# A minibinder against D-ribose pyranase: interface review

## The starting design

The target was D-ribose pyranase from Escherichia coli O157:H7, and the binder was a 66-residue minibinder. Nothing was measured in a lab: every structure and every effect described here was a computational prediction.

Target sequence: MKKGTVLNSDISSVISRLGHTDTLVVCDAGLPIPKSTTRIDMALTQGVPSFMQVLGVVTNEMQVEAAIIAEEIKHHNPQLHETLLTHLEQLQKHQGNTIEIRYTTHEQFKQQTAESQAVIRSGECSPYANIILCAGVTF

Starting binder sequence: SPPFPPSPELDEEAQALIRMFFRAIRQLERDGDDDERLDRLEDAFYDFMYSGDPRPFREAIVAFYQ

Predicted structure:
Amino acid sequence: MKKGTVLNSDISSVISRLGHTDTLVVCDAGLPIPKSTTRIDMALTQGVPSFMQVLGVVTNEMQVEAAIIAEEIKHHNPQLHETLLTHLEQLQKHQGNTIEIRYTTHEQFKQQTAESQAVIRSGECSPYANIILCAGVTF
Amino acid sequence: SPPFPPSPELDEEAQALIRMFFRAIRQLERDGDDDERLDRLEDAFYDFMYSGDPRPFREAIVAFYQ
């Protein structure tokens, strides 16, 4: 029996195959996704699903030990940045671990997405709404 | 928060430009590695979402379809 509420078969499949240290990206509507990377395009229309909706569903199904965020979010999208940090704090309490938050430049962020197991595109239309989730060990 | 339709404060031109943007990046992603064009479109999109000024965004989209 599946543990979570994810109904999308592509997302469920990727999460079930994640090994320790594999990464998964949740991104806004505008992030370029490399052709070599598995793309899961969930964008239905402008703003739907939101970044936080997709992130919430994904983090409910996977153990997260670290997250990578582009530093530009701090100045260009501070409200979402605060919401994201609150979510990660709540998530680490639920998981019983510590989630290490790492900041990179947006250019470095884009380079790292090429090594992820998948990039999940939301319909989010605010800037720099992107995260790389680093998979932890589950029991 | 529950899902809602796209932001209603965006005018009709802005919504149309955003739709054209979505088509453009999906087409480039399907058709090959054109990172420079994807990066330019992404930059124009972020600038539009931050500033609210549709003119540079419109110009970037027109340039893509020429």

The binder sat on two of its helices. On helix 1, F21 and F22 covered target G30 and A29 respectively, while Q15 and I18 met target Q46. Binder R26 formed a salt bridge with target D41, as did binder E29 with target R39 and R121.

On helix 2, D39 and E42 paired with target K110, and F45 and M49 lay against target C125. Binder Y46 nestled among target H106, P127 and Y128 and hydrogen-bonded to target D28 and N130. Each round edited the best design so far, called the parent.

## The nonpolar face and the rim at target K110

In round 1, the predicted affinity class for F22M with M49F was improved. Binder M22 kept the contact with target A29 but gave up target Q46, while F49 reached beyond target C125 to S126 and P127. Wider coverage of that loop may have helped, though neither edit was tested alone. Both were carried forward.

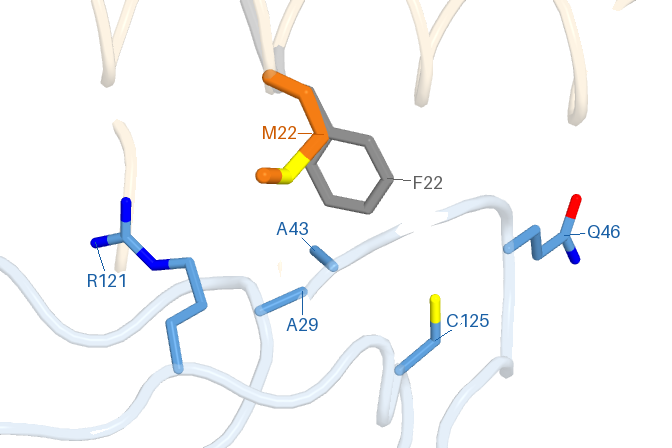
F22M near target A29, Q46 and R121, with the old side chain gray, the new one orange and target residues blue. Here and below, any dashes link polar atoms that lie close in one sampled model; the text follows the consensus of the predictions, so the two can differ.

In round 2, the binder bearing F21T and D39Q was predicted to engage the target far less tightly than the parent. It could not be placed reliably, so its contacts were unknown. The edits removed the ring over target G30 and a charge paired with target K110, and either loss could have mattered.

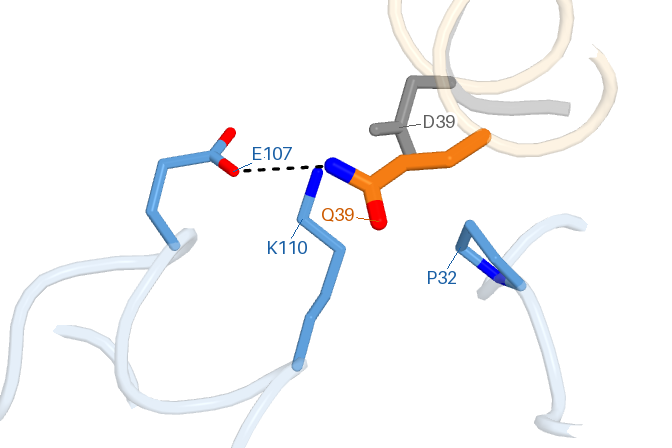
D39Q with target P32, E107 and K110.

In round 3, F49L alone was expected to improve binding greatly. Leucine touched target C125, S126 and P127 just as phenylalanine had, so the contacts did not explain the gain. A smaller, branched side chain may simply have fitted this loop better than a flat ring. This design became the parent.

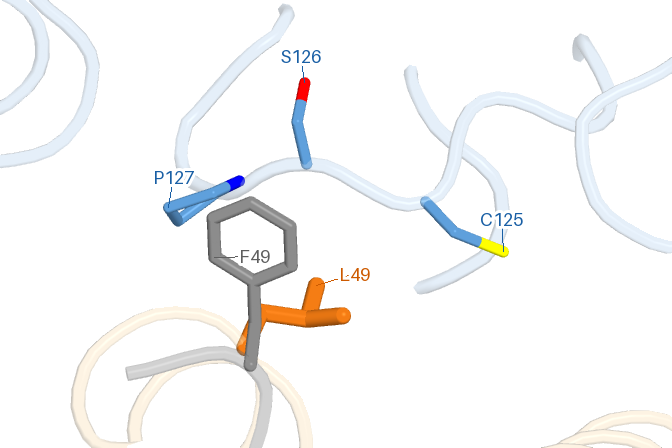
F49L beside target C125, S126 and P127.

Round 4 combined F4S, E12P, M20R and D39N, and predicted affinity was essentially unaltered. Binder S4 lost the ring's contacts with target L44, T45 and V48, and positions 12 and 20 had no lasting contact before or after. Binder N39 replaced the salt bridge to target K110 with a hydrogen bond, suggesting that a neutral partner could serve there. The parent was retained.

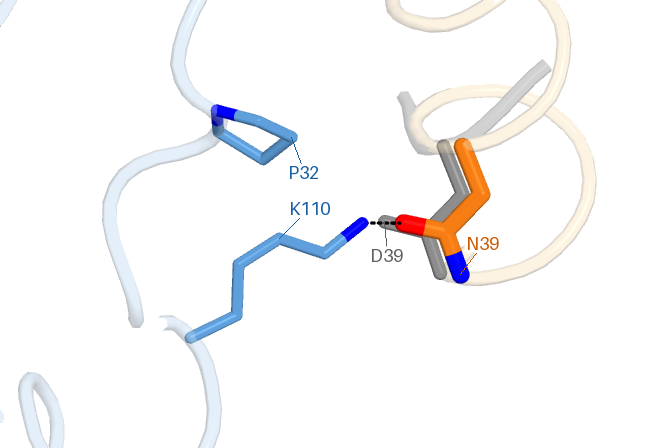
D39N with target P32 and K110.

With D39N, F45L, L49F and Y50W, the round 5 binder was modelled as engaging less tightly than the parent. N39 again hydrogen-bonded to target K110, L45 lost target G30, and W50 exchanged packing against target H76 for a bond to its backbone and contact with target P127. Reversing round 3 probably contributed, although the other edits may have added to the cost.

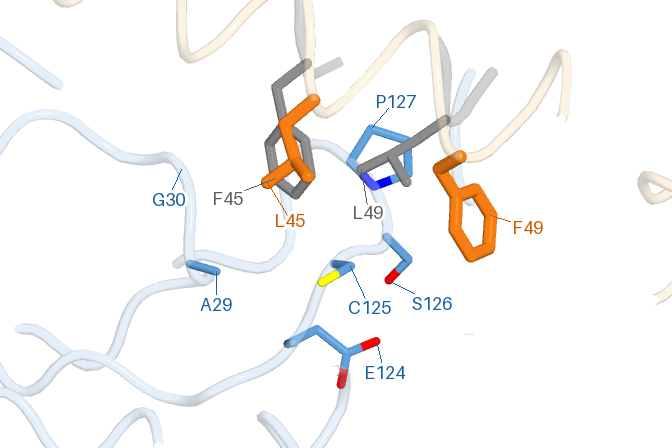
L49F and F45L near target A29, G30, C125 and P127.

## Around target K35, R39 and D28

In round 6, G32Q was expected to leave binding about as it was. Glycine in this binder loop had only grazed target K35, whereas glutamine rested against it. Extra contact with a flexible lysine apparently offered little, and the edit was not kept.

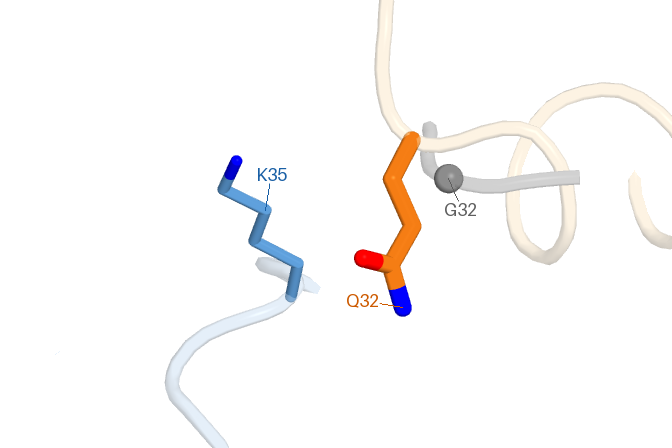
G32Q beside target K35.

For F4H, R26N, D33Y and Y46V in round 7, predicted affinity was severely compromised. No dependable bound arrangement emerged. Valine lacked the ring and hydroxyl with which Y46 had met target D28 and N130, and asparagine lacked the charge R26 had offered target D41. These seemed likelier causes than the edits in the binder's loops, but none was isolated.

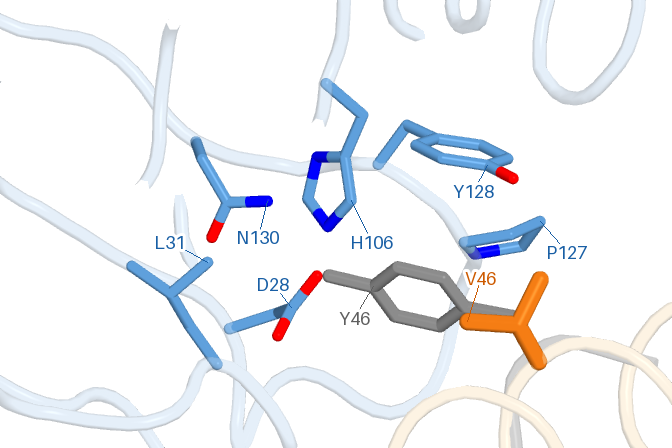
Y46V with target D28, H106, P127, Y128 and N130.

In round 8, the binder bearing Q15H, I25M, R30D and E59A was predicted to engage slightly more tightly than the parent. Position 30, previously without a steady partner, gained a salt bridge to target R39 and a backbone hydrogen bond to target K35. Position 25 shifted from target G30 to P32, H15 only brushed target T45 and Q46, and A59 stayed off the interface. An acid plausibly suited this basic patch, though the credit could not be assigned. All four edits entered the parent.

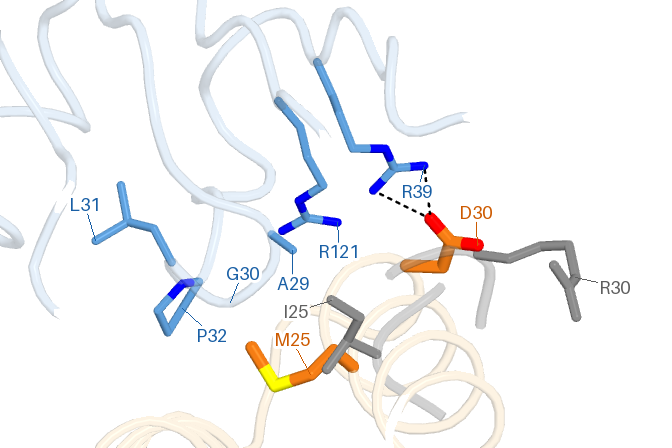
I25M and R30D near target G30, P32, R39 and R121.

## The surface around target P32 and H106

In round 9, F4S, F21Q, D31R and E42Q were expected to weaken binding. Binder Q21 no longer covered target G30, while Q42 kept target P32 and H106 and held target K110 by a hydrogen bond in place of a salt bridge. Contacts at binder positions 4 and 31 were unchanged. Losing the ring at 21 was one plausible cause.

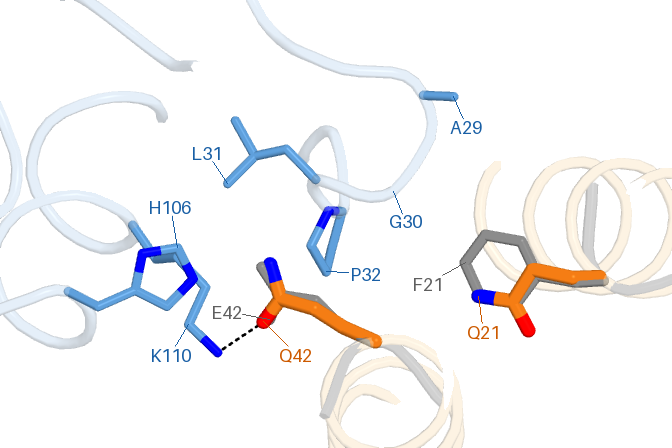
E42Q and F21Q with target G30, P32, H106 and K110.

Round 10 brought H15N, M25N, E29L and Y46M, and computed affinity was badly compromised. Binder L29 lost the salt bridges to target R39 and R121 and the bond to the backbone of target I33. M46 still touched target H106 and Y128 but no longer bonded to target D28 or N130. New hydrogen bonds from N15 to target Q46 and from N25 to target R121 evidently did not compensate.

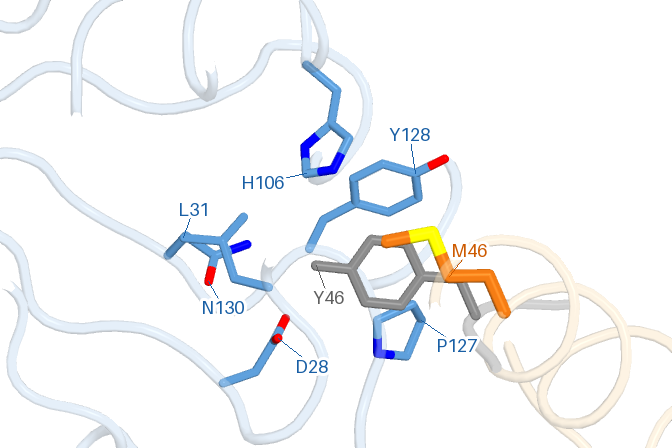
Y46M among target D28, H106, P127, Y128 and N130.

The round 11 binder, bearing S1G, F4Y, M22V and E42L, was predicted to hold the target far less tightly than the parent. Its placement was too uncertain to read contacts from. In the parent, positions 1 and 4 had no stable partners, so suspicion fell on shortening M22 over target A29 or removing the carboxylate that met target H106 and K110.

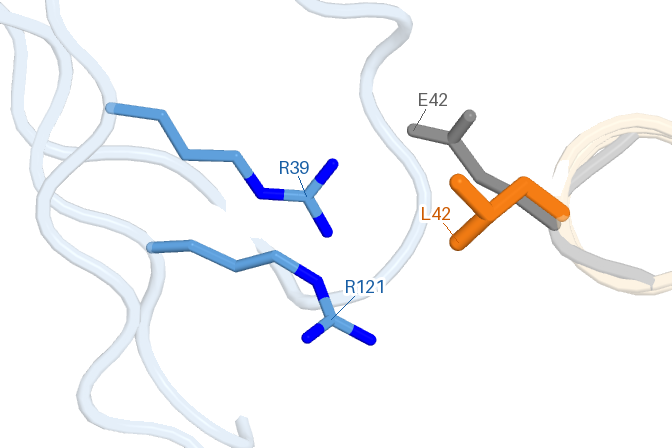
E42L with target R39 and R121, the old binder laid onto the new pose.

In round 12, L38A, E42L, L49M and V62E were expected to weaken binding greatly. Binder L42 lay against target G30, L31, P32 and H106 but could not bond to target H106 or K110. A38 and M49 kept their predecessors' partners, and E62 had none. The lost polar bonds were a plausible cause, as were a poorer fit at 49 or a disturbance of the binder's own fold.

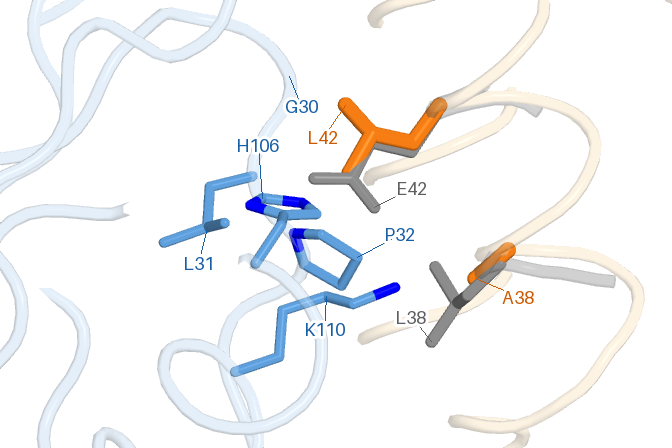
E42L and L38A near target G30, L31, P32, H106 and K110.

For R19E with E42Q in round 13, the predicted affinity class was unaltered. Binder E19 only skimmed target Q46. Q42 hydrogen-bonded to target H106, K110 and the backbone of G30, which may have offset the missing salt bridge. Neither edit was adopted.

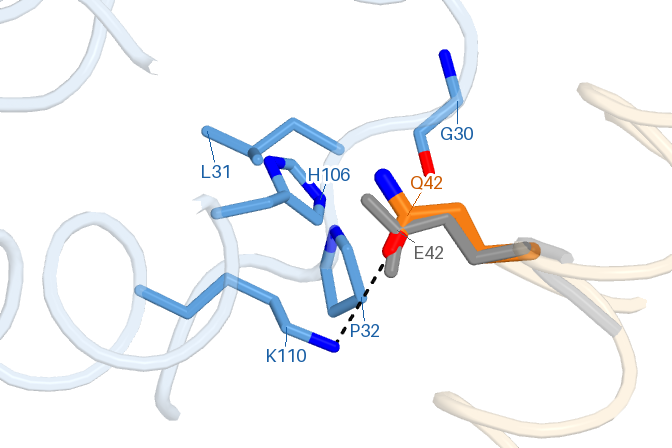
E42Q with target G30, P32, H106 and K110.

In round 14, the binder bearing E42Q alone was modelled as engaging about as tightly as the parent, which stayed in place. The amide made the same hydrogen bonds as in round 13. This isolated edit indicated that position 42 did not need a negative charge.

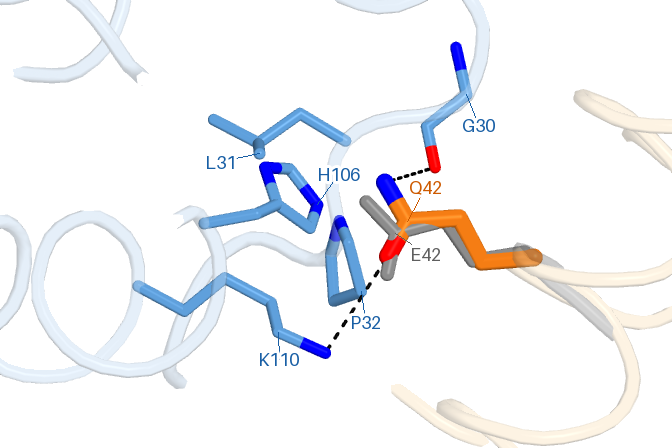
E42Q beside target G30, L31, P32, H106 and K110.

In round 15, F4S with E42Q was expected to leave binding much as it was. Position 4 had no lasting contact in either form, and Q42 repeated its hydrogen bonds. The pair was not kept, but its neutrality pointed to F21Q or D31R as the cost in round 9, with F21Q better supported by the contacts.

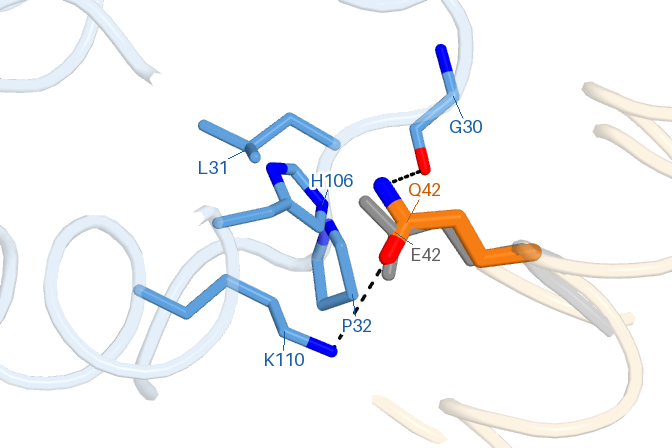
E42Q near target G30, P32, H106 and K110.

For F4Y, P6N, E42Q and F45L in round 16, predicted affinity was heavily compromised. Binder F45 had spanned target A29, G30 and C125, whereas leucine scarcely reached G30, and binder L49 also lost target P127. Q42 bonded as before, while Y4 gained hydrogen bonds to target E124 and S126, and N6 to target Q79. F45L, also present in round 5, was the leading suspect, though it was never tested alone.

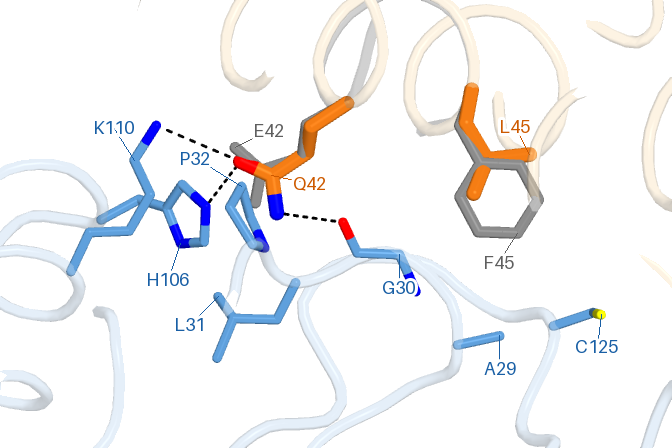
E42Q and F45L with target A29, G30, H106, K110 and C125.

## The whole interface

The best design was the round 8 parent, carrying Q15H, F22M, I25M, R30D, M49L and E59A relative to the start. It was predicted to bind far better than the starting design, with moderate confidence in the modelled interface.

Final binder sequence: SPPFPPSPELDEEAHALIRMFMRAMRQLEDDGDDDERLDRLEDAFYDFLYSGDPRPFRAAIVAFYQ

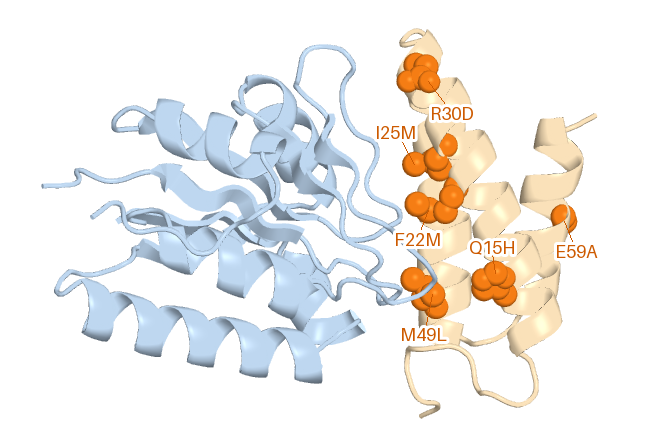
The final complex, with the target pale blue, the binder pale orange and side chains that differ from the start as orange spheres.

The predictions favored a nonpolar face bordered by polar partners. The clearest preference was leucine over phenylalanine at binder position 49, against target C125 to P127. Evidence from combined edits supported keeping aromatic F21 and F45 over target G30, and Y46 for its ring and its bonds to target D28 and N130. It also supported acids at 29 and, more tentatively, 30 facing target R39, with R26 opposite target D41.

Binder position 42 accepted glutamate or glutamine, both able to bond to target H106 and K110, and position 39 appeared to tolerate asparagine. Extra contacts from the binder's loops brought no evident gain. The predictions argued against leucine at 29 or 42 and against removing the rings at 21, 45 or 46, although each of those changes was seen only alongside other edits.